A nanobody against a Bacteroidales YopX domain protein

The starting design is a 116-residue nanobody, modelled against a YopX domain-containing protein from Bacteroidales. Every structure and outcome here comes from computer prediction, with no laboratory measurement behind it.

Target sequence: MKIESIKFKAKRLDGKGWAIGDLLHSYENGAIIVPIEGGGAFSVDPSTVCQFTGLKDCKGNELYEHDVIKNYPFIPSEIVWSEELSGYYLTYANGKIYEKPLGHYLSLGKFIAVGNKFDKEK

Starting nanobody: QVQLQESGGGLVQAGGSLRLSCVASGRISSAALMVWFRQAPGKERKFVAAIRLSRIYYAESVKGRFTISRDNAKNTVHLQMNSLKPEDTAVYYCHSHDYILGEYYWGKGTQVTVSS

Here is the predicted structure of the unmutated complex.
Amino acid sequence: MKIESIKFKAKRLDGKGWAIGDLLHSYENGAIIVPIEGGGAFSVDPSTVCQFTGLKDCKGNELYEHDVIKNYPFIPSEIVWSEELSGYYLTYANGKIYEKPLGHYLSLGKFIAVGNKFDKEK
Amino acid sequence: QVQLQESGGGLVQAGGSLRLSCVASGRISSAALMVWFRQAPGKERKFVAAIRLSRIYYAESVKGRFTISRDNAKNTVHLQMNSLKPEDTAVYYCHSHDYILGEYYWGKGTQVTVSS
């Protein structure tokens, strides 16, 4: 992934949803997202920080780590980072990762983002 | 080992302007997030402005009054502060935040005092 494409999203601590942009983590008090679309800086829950994968779904939505994507009529799949394989992968319902990287399957199917693992978290 | 040196602080009347500079003593990655923070007496450090590549960010309290810029050839970041208010009084810190290389540096700060 190109350096200029590196960005993150995380859940805002004020409960107003996701912030997307550059990540600035403080030694003392967790994390801050400085949003690309402006409006200042937001304190975020560091446990919900998700990196941009560099890839988009078939509708052009940017895909992040832990996003849940669906290729009708199949059940949704979560995007995970594999340390062992150094890449983003889809998961089966039992948590096992798919054989090939995320980009392989995006090229073969019509996946659409339907949520993220952390959508119900504060 | 890189050191950041802020300059341009001082005493100014409300409505006035100052231009802060932050010069790095060594090479800073062009992809590092360069940040201005400020800290008023007895308060926590607060975000002011940041720049990374083509991305520029402002705290809501300074948007439209402050302008951040970066000169990679001179290893320098500037903060142009216009329409200054007494509540802008603080020590202003320059910070380099490169989460890709794991390199983080802080300057020693420069005092800005805005009198009413």
């Amino acid at each position: 992934m190109k350096i200029e494409s590196i960005k993150f999203k995380a859940k805002r601590l004020d409960g107003k949803g996701w912030a997307i942009g550059d990540l600035l983590h403080s030694y003392e008090n967790g994390a801050i997202i400085v949003p690309i679309e402006g409006g200042g800086a937001f304190s975020v829950d560091p446990s919900t920080v998700c990196q941009f994968t560099g890839l988009k779904d078939c509708k052009g939505n940017e895909l992040y780590e832990h996003d849940v994507i669906k290729n009708y009529p199949f059940i949704p799949s979560e995007i995970v980072w594999s340390e062992e394989l150094s890449g983003y992968y889809l998961t089966y319902a039992n948590g096992k990762i798919y054989e090939k990287p995320l980009g392989h399957y995006l090229s073969l199917g019509k996946f659409i983002a339907v949520g993220n693992k952390f959508d119900k978290e504060k | 080992q890189v050191q950041l040196q802020e300059s341009g602080g001082g005493l100014v009347q409300a409505g006035g302007s100052l231009r802060l500079s932050c010069v790095a003593s060594g090479r800073i990655s062009s992809a590092a997030l360069m940040v201005w923070f400020r800290q008023a007496p007895g308060k926590e450090r607060k975000f002011v402005a940041a720049i990374r590549l083509s991305r520029i960010y402002y705290a809501e309290s300074v948007k439209g009054r402050f302008t951040i810029s970066r000169d990679n050839a001179k290893n320098t970041v500037h903060l142009q502060m216009n329409s200054l208010k007494p509540e802008d009084t603080a020590v202003y810190y320059c910070h380099s935040h490169d989460y890709i290389l794991g390199e983080y540096y802080w300057g020693k700060g420069t005092q800005v005092t805005v009198s009413s």

Residues are numbered sequentially along each chain, not by an antibody scheme. The nanobody sits across the target's strands and reaches a short helix near its N-terminus. From CDR2, R52 and R55 form salt bridges with target D22, and Y57 hydrogen-bonds to it while lying against target V34 and P35. L53 rests on the helix at target I3 and E4. L33 in CDR1 covers target D22 and L24, and framework F47 meets target V34 and A41. From CDR3, H97 contacts target L24 and H25, Y99 lies against target I6, F8 and L23, and I100 touches target I6.

Each new design is made from the best so far, called the working design, and compared with it. The starting nanobody is the first working design.

Design 1. With I28L included, the binder is predicted to underperform the working design. I28 sits in CDR1 and has no steady contact with the target, yet the leucine version cannot be placed with confidence. The contacts do not explain this, though moving the side chain's branch point might alter the loop's shape. I28 stays.

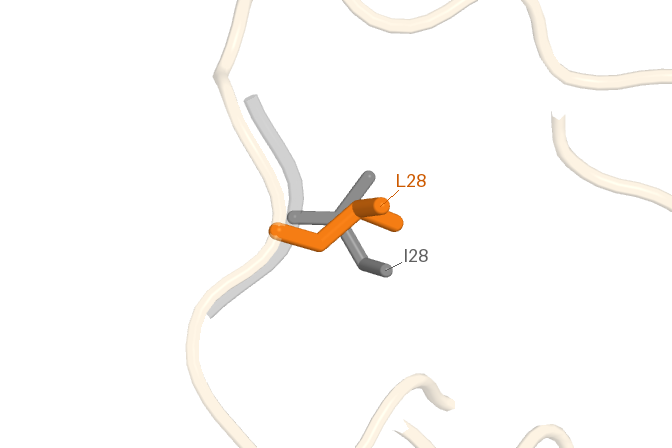
I28L laid onto the earlier pose, with the old side chain gray and the new one orange; target residues, blue in these close-ups, are too distant to appear. Dashes in these pictures mark polar contacts in a single prediction; a bond that most other predictions lack is treated as absent in the text.

Design 2. I'd call Y57R/H97Y a big winner for predicted binding. In CDR2, R57 turns the tyrosine's hydrogen bond with target D22 into a salt bridge, keeps contact with target V34, and hydrogen-bonds to the backbone of V34 and P35. Arginine plausibly suits this spot because it can serve both a carboxylate and backbone carbonyls. In CDR3, Y97 gives up the histidine's hydrogen bond to the target H25 backbone but spreads over target L23, L24 and H25. Binder F37 and H95 also gain contact with target I32 and L24, respectively. The credit cannot be divided here, and both replacements enter the working design.

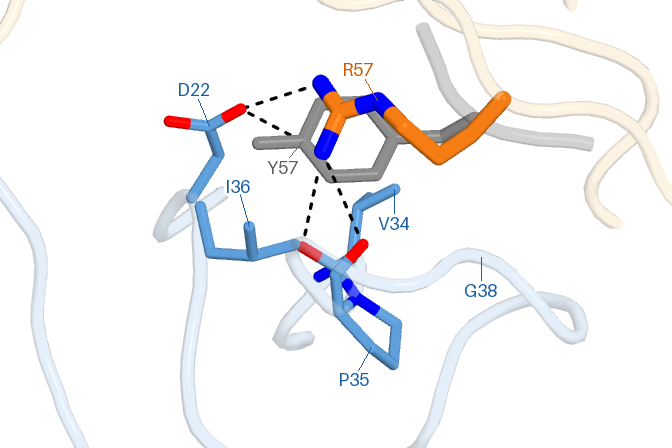
Y57R with target D22, V34, P35, I36 and G38.

Design 3. R52Y/Y58L, both in CDR2, greatly weakens predicted binding. R52 forms a salt bridge with target D22 and a hydrogen bond to the target I3 backbone, whereas Y58 only grazes target G40. The new design has no reliable pose. Losing the arginine's charge is the likelier cause, but the pair does not isolate it. Neither replacement is kept.

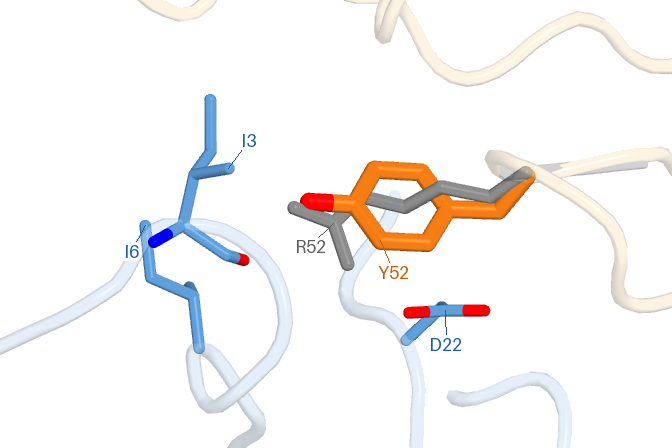
R52Y laid onto the earlier pose, with target I3, I6 and D22.

Design 4. Under R57G, predicted binding is worse. Glycine gives up the salt bridge to target D22 and the hydrogen bonds to the V34 and P35 backbone, and only brushes target V34 and G40. The interface adjusts: binder I56 makes a backbone hydrogen bond with target G39, and F47 shifts toward target L24 and I32. These additions apparently fall short of what the arginine supplies, so R57 stays.

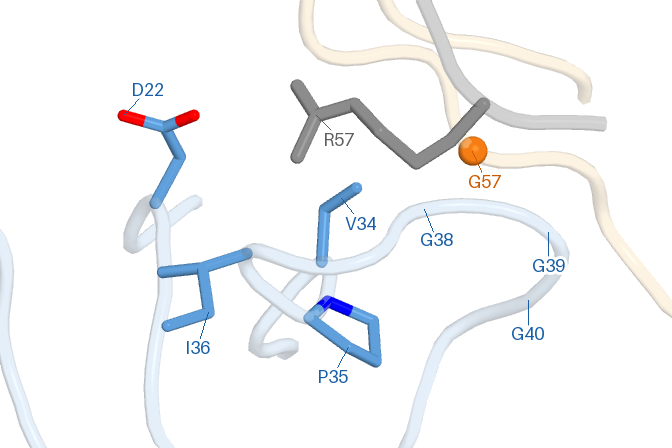
R57G with target D22, V34, P35, I36 and G38 to G40.

Design 5. The predicted outcome for L53F/R55N, relative to the working design, is a large loss. F53 rests on target E4 just as the leucine does. N55, shorter than arginine and neutral, loses the salt bridge to target D22 and hardly reaches target I36. Nearby, binder R52 no longer lies against D22, and R57 loses its hydrogen bond to the target P35 backbone. This points toward position 55, although the bulkier F53 may contribute. Both are dropped.

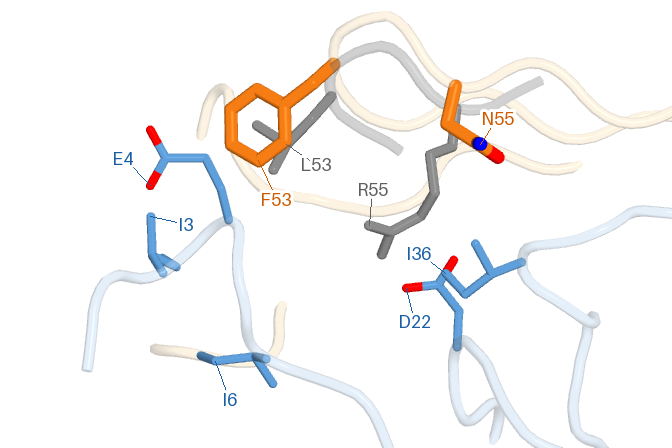
L53F and R55N with target I3, E4, I6, D22 and I36.

Design 6. Against the working design, L33R is predicted to make a far poorer binder. L33 in CDR1 lies over target D22 and L24, and with arginine there the model finds no convincing pose. Another positive charge near D22 might look attractive, but it would sit against a leucine and close to the CDR2 arginines, which probably makes it costly to bury. L33 stays.

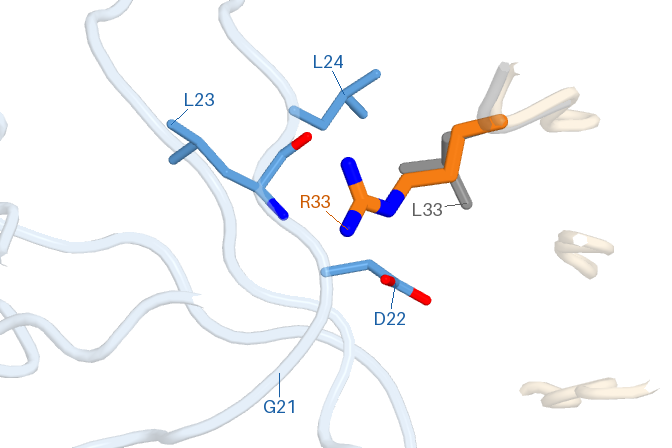
L33R laid onto the earlier pose, with target G21, D22, L23 and L24.

Design 7. With Y99R/Y104S included, the binder is expected to fall far behind the working design. Y99 in CDR3 lays its ring against target I6, F8, D22 and L23, and hydrogen-bonds to D22 and the L23 backbone. Y104 has a more limited role against target Y27. No dependable pose remains. Putting a charge on the hydrophobic patch under Y99 is the more plausible cause, though the effects are not separated. Both tyrosines stay.

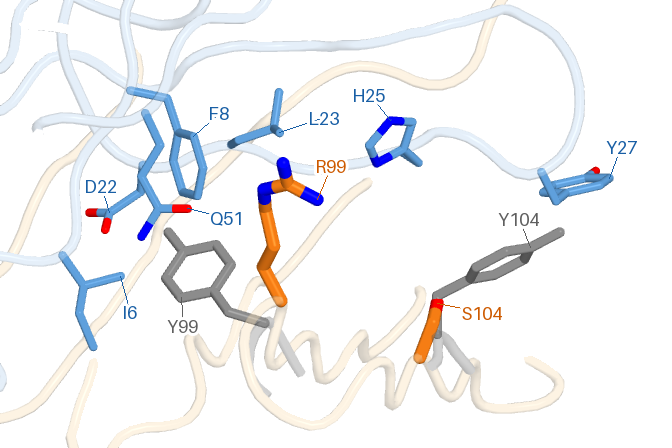
Y99R and Y104S with target I6, F8, D22, L23, H25, Y27 and Q51.

Design 8. I'd call R52H/R55S a heavy loser for predicted binding. Both arginines form salt bridges with target D22, with R52 also reaching the target I3 backbone and R55 lying on target I36. Histidine is shorter and mostly neutral, and serine is shorter still, so neither is likely to reproduce those contacts. The placement becomes uncertain, and the working design stands.

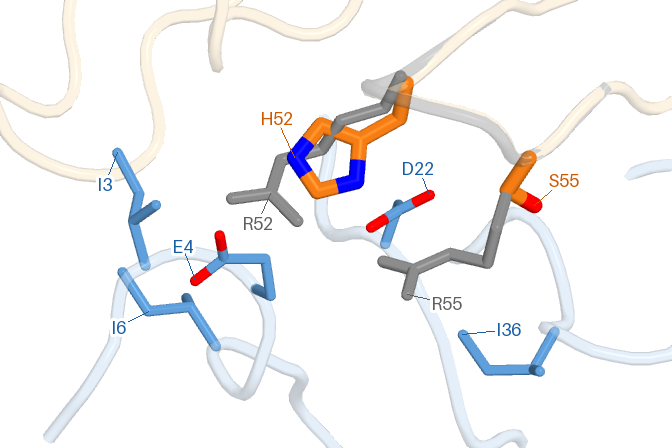
R52H and R55S laid onto the earlier pose, with target I3, E4, I6, D22 and I36.

Design 9. L33A, in CDR1, sharply weakens predicted binding. Alanine loses contact with target D22 and scarcely reaches target L24. Binder F37 and H95 also come away from L24, and R52 stops lying against D22. The leucine seems to fill a space that helps its neighbours seat, so nonpolar character without bulk is not enough. L33 is retained.

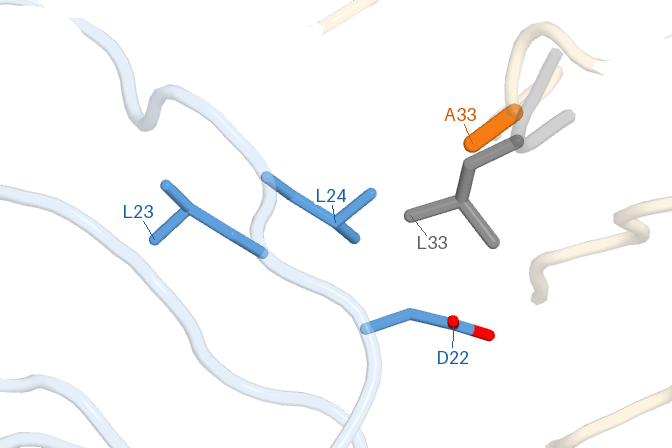
L33A with target D22, L23 and L24.

Design 10. Under R55Y, predicted binding is much worse. The CDR2 arginine pairs with target D22 and lies along target I36, while the tyrosine design yields no trustworthy pose. This single replacement shows that position 55 matters in its own right. As with asparagine and serine, the combination of length, flexibility and positive charge is gone, and any of these could be responsible. R55 stays.

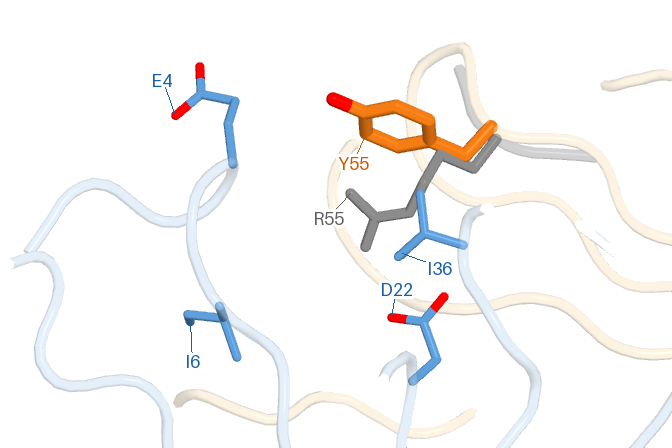
R55Y with target E4, I6, D22 and I36.

Design 11. For L53G/Y58I, the predicted outcome is a large loss. L53 rests on E4 in the target helix, and Y58 makes only glancing contact with target G40. The model cannot settle on a pose for the pair. Glycine removes the helix contact and may loosen CDR2, but an effect of I58 cannot be excluded. Neither is carried forward.

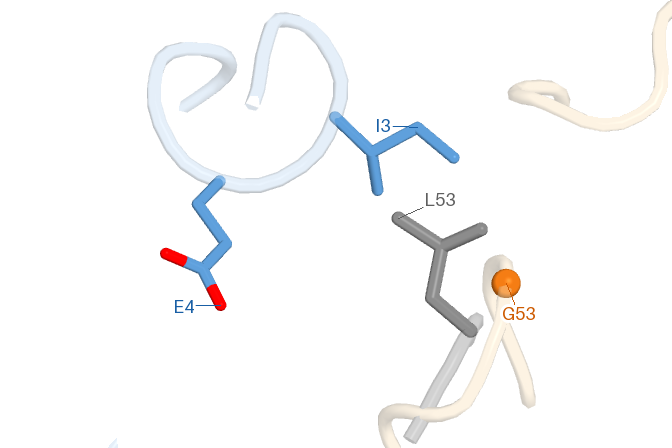
L53G with target I3 and E4.

Design 12. Against the working design, L33M is predicted to leave binding about the same. Methionine keeps the contacts with target D22 and L24 and extends to target V34. Binder Y104 picks up target S26, while R52 no longer lies against D22. Taken with arginine and alanine, this suggests that position 33 needs an uncharged, hydrophobic side chain of roughly leucine's size. With no clear gain, L33 stays.

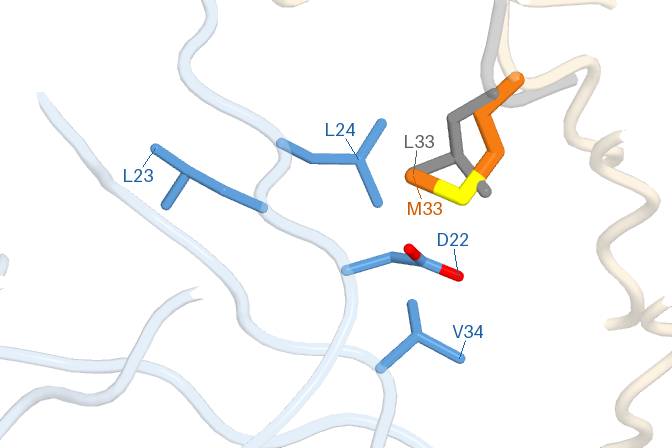
L33M with target D22, L23, L24 and V34.

Design 13. With R57I included, the binder is predicted to do far worse than the working design. Isoleucine could in principle sit against target V34, but its side chain can neither pair with target D22 nor hydrogen-bond to the V34 and P35 backbone. No confident placement emerges. It may fare worse than glycine because it puts branched, nonpolar bulk beside these polar groups. R57 is retained.

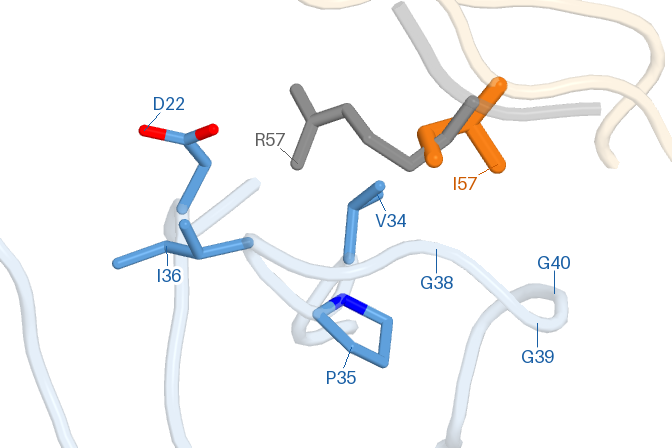
R57I with target D22, V34, P35, I36 and G38 to G40.

Design 14. I'd call R52E/Y58G a major setback for predicted binding. Glutamate puts a negative charge where R52 pairs with target D22, and cannot donate its hydrogen bond to the target I3 backbone. Glycine removes Y58's slight contact with target G40. The pose is again unresolved. Charge repulsion is a reasonable explanation, though G58 may also unsettle CDR2. Both are dropped.

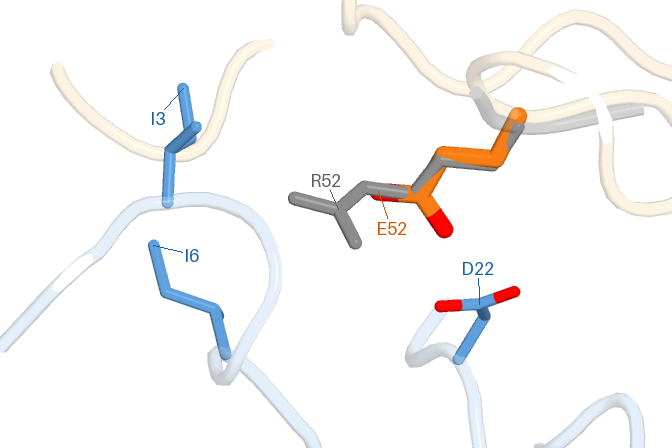
R52E laid onto the earlier pose, with target I3, I6 and D22.

Design 15. R52V, in CDR2, greatly weakens predicted binding. Valine is too short to span target D22 and the I3 backbone, has no polar group for either, and leaves the model without a credible pose. Since Y58 and R55 are intact here, replacing R52 alone is enough for a large loss, which fits the paired designs with tyrosine, histidine and glutamate. R52 stays.

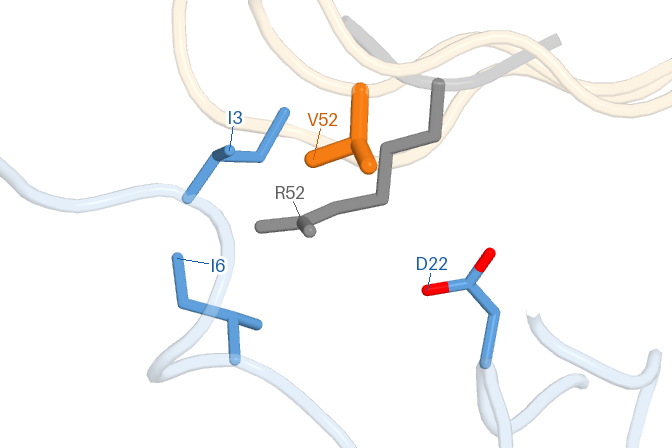
R52V with target I3, I6 and D22.

Design 16. Under Y97S, predicted binding is better. The CDR3 tyrosine covers target L23, L24 and H25, while serine touches only L24. Binder R45 gains contact with target Y27 and Y104 with target H25, although Y99 loses its hydrogen bond to target D22. A smaller residue may let the surrounding surface settle more comfortably. The result also hints that design 2 owes more to R57 than to the ring at 97. S97 enters the working design.

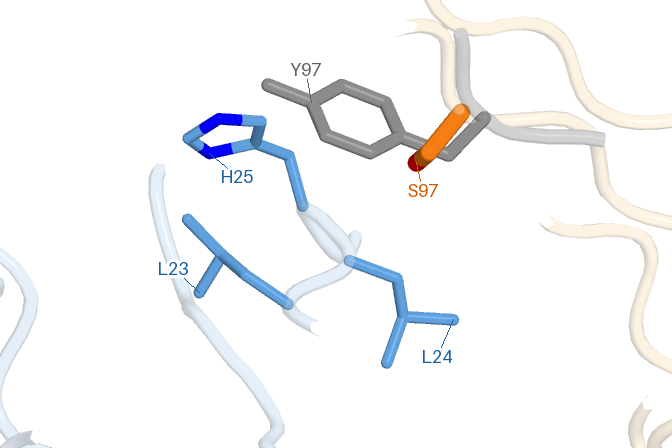
Y97S with target L23, L24 and H25.

Design 17. The predicted outcome for S97T/Y104A is a gain. In CDR3, T97 only skims target L23 and L24, and A104 gives up the tyrosine's contact with target H25. Binder R45 and W106 come away from target Y27, and R55 loses its salt bridge to target D22. These losses do not explain the improvement, and neither replacement can be credited alone. The tolerance of alanine at 104 does strengthen the suspicion that Y99R drives the loss in design 7. Both replacements are kept.

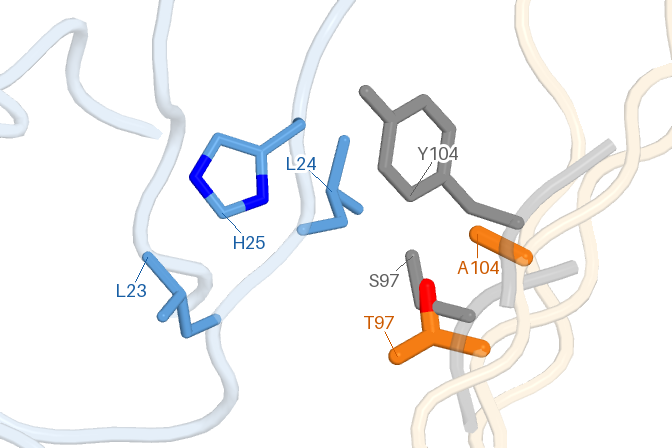
S97T and Y104A with target L23, L24 and H25.

Design 17 is the best overall, differing from the start by Y57R/H97T/Y104A. It is predicted to bind far better than the starting nanobody, and its modelled interface is confident.

Final nanobody: QVQLQESGGGLVQAGGSLRLSCVASGRISSAALMVWFRQAPGKERKFVAAIRLSRIRYAESVKGRFTISRDNAKNTVHLQMNSLKPEDTAVYYCHSTDYILGEAYWGKGTQVTVSS

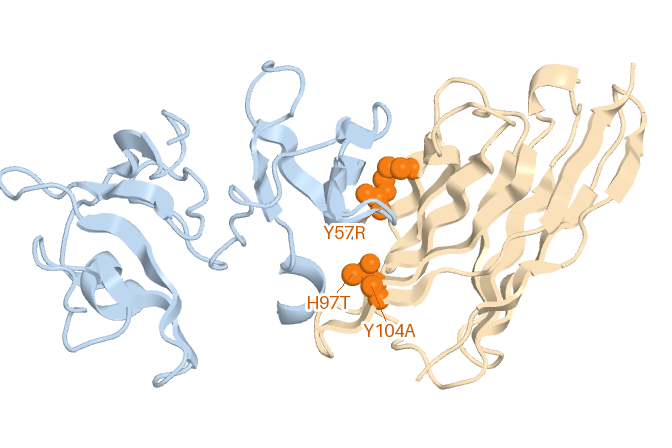
The final complex, with the target pale blue, the binder pale orange and the side chains that differ from the start as orange spheres.

The predictions favor a binder organized around target D22, with arginines at CDR2 positions 52, 55 and 57. In the final model, R57 forms the salt bridge and hydrogen-bonds to the target P35 backbone, R52 lies against D22 and hydrogen-bonds to the target I3 backbone, and R55 rests on target I36. Single replacements at each are unfavorable. R55 ends without its salt bridge, so reach and packing may matter alongside charge.

Around this polar centre, the models favor hydrophobic cover. Position 33 suits leucine or methionine over target L24. Y99 covers target I6, F8 and L23, and L53 meets the target helix, though both are tested only in pairs. Framework F37 and F47, which remain untested, cover target L24, I32, V34 and A41. Position 97 does best with a small side chain, serine or threonine, and 104 needs no aromatic ring, at least alongside T97.

The predictions argue against trading the CDR2 arginines for short, nonpolar, aromatic or acidic residues, against charge or a cavity at 33, and probably against charge at 99. They also caution against judging a replacement by its contacts alone: I28L hurts without a steady target contact to lose, while the smaller CDR3 side chains give up contact and improve predicted binding.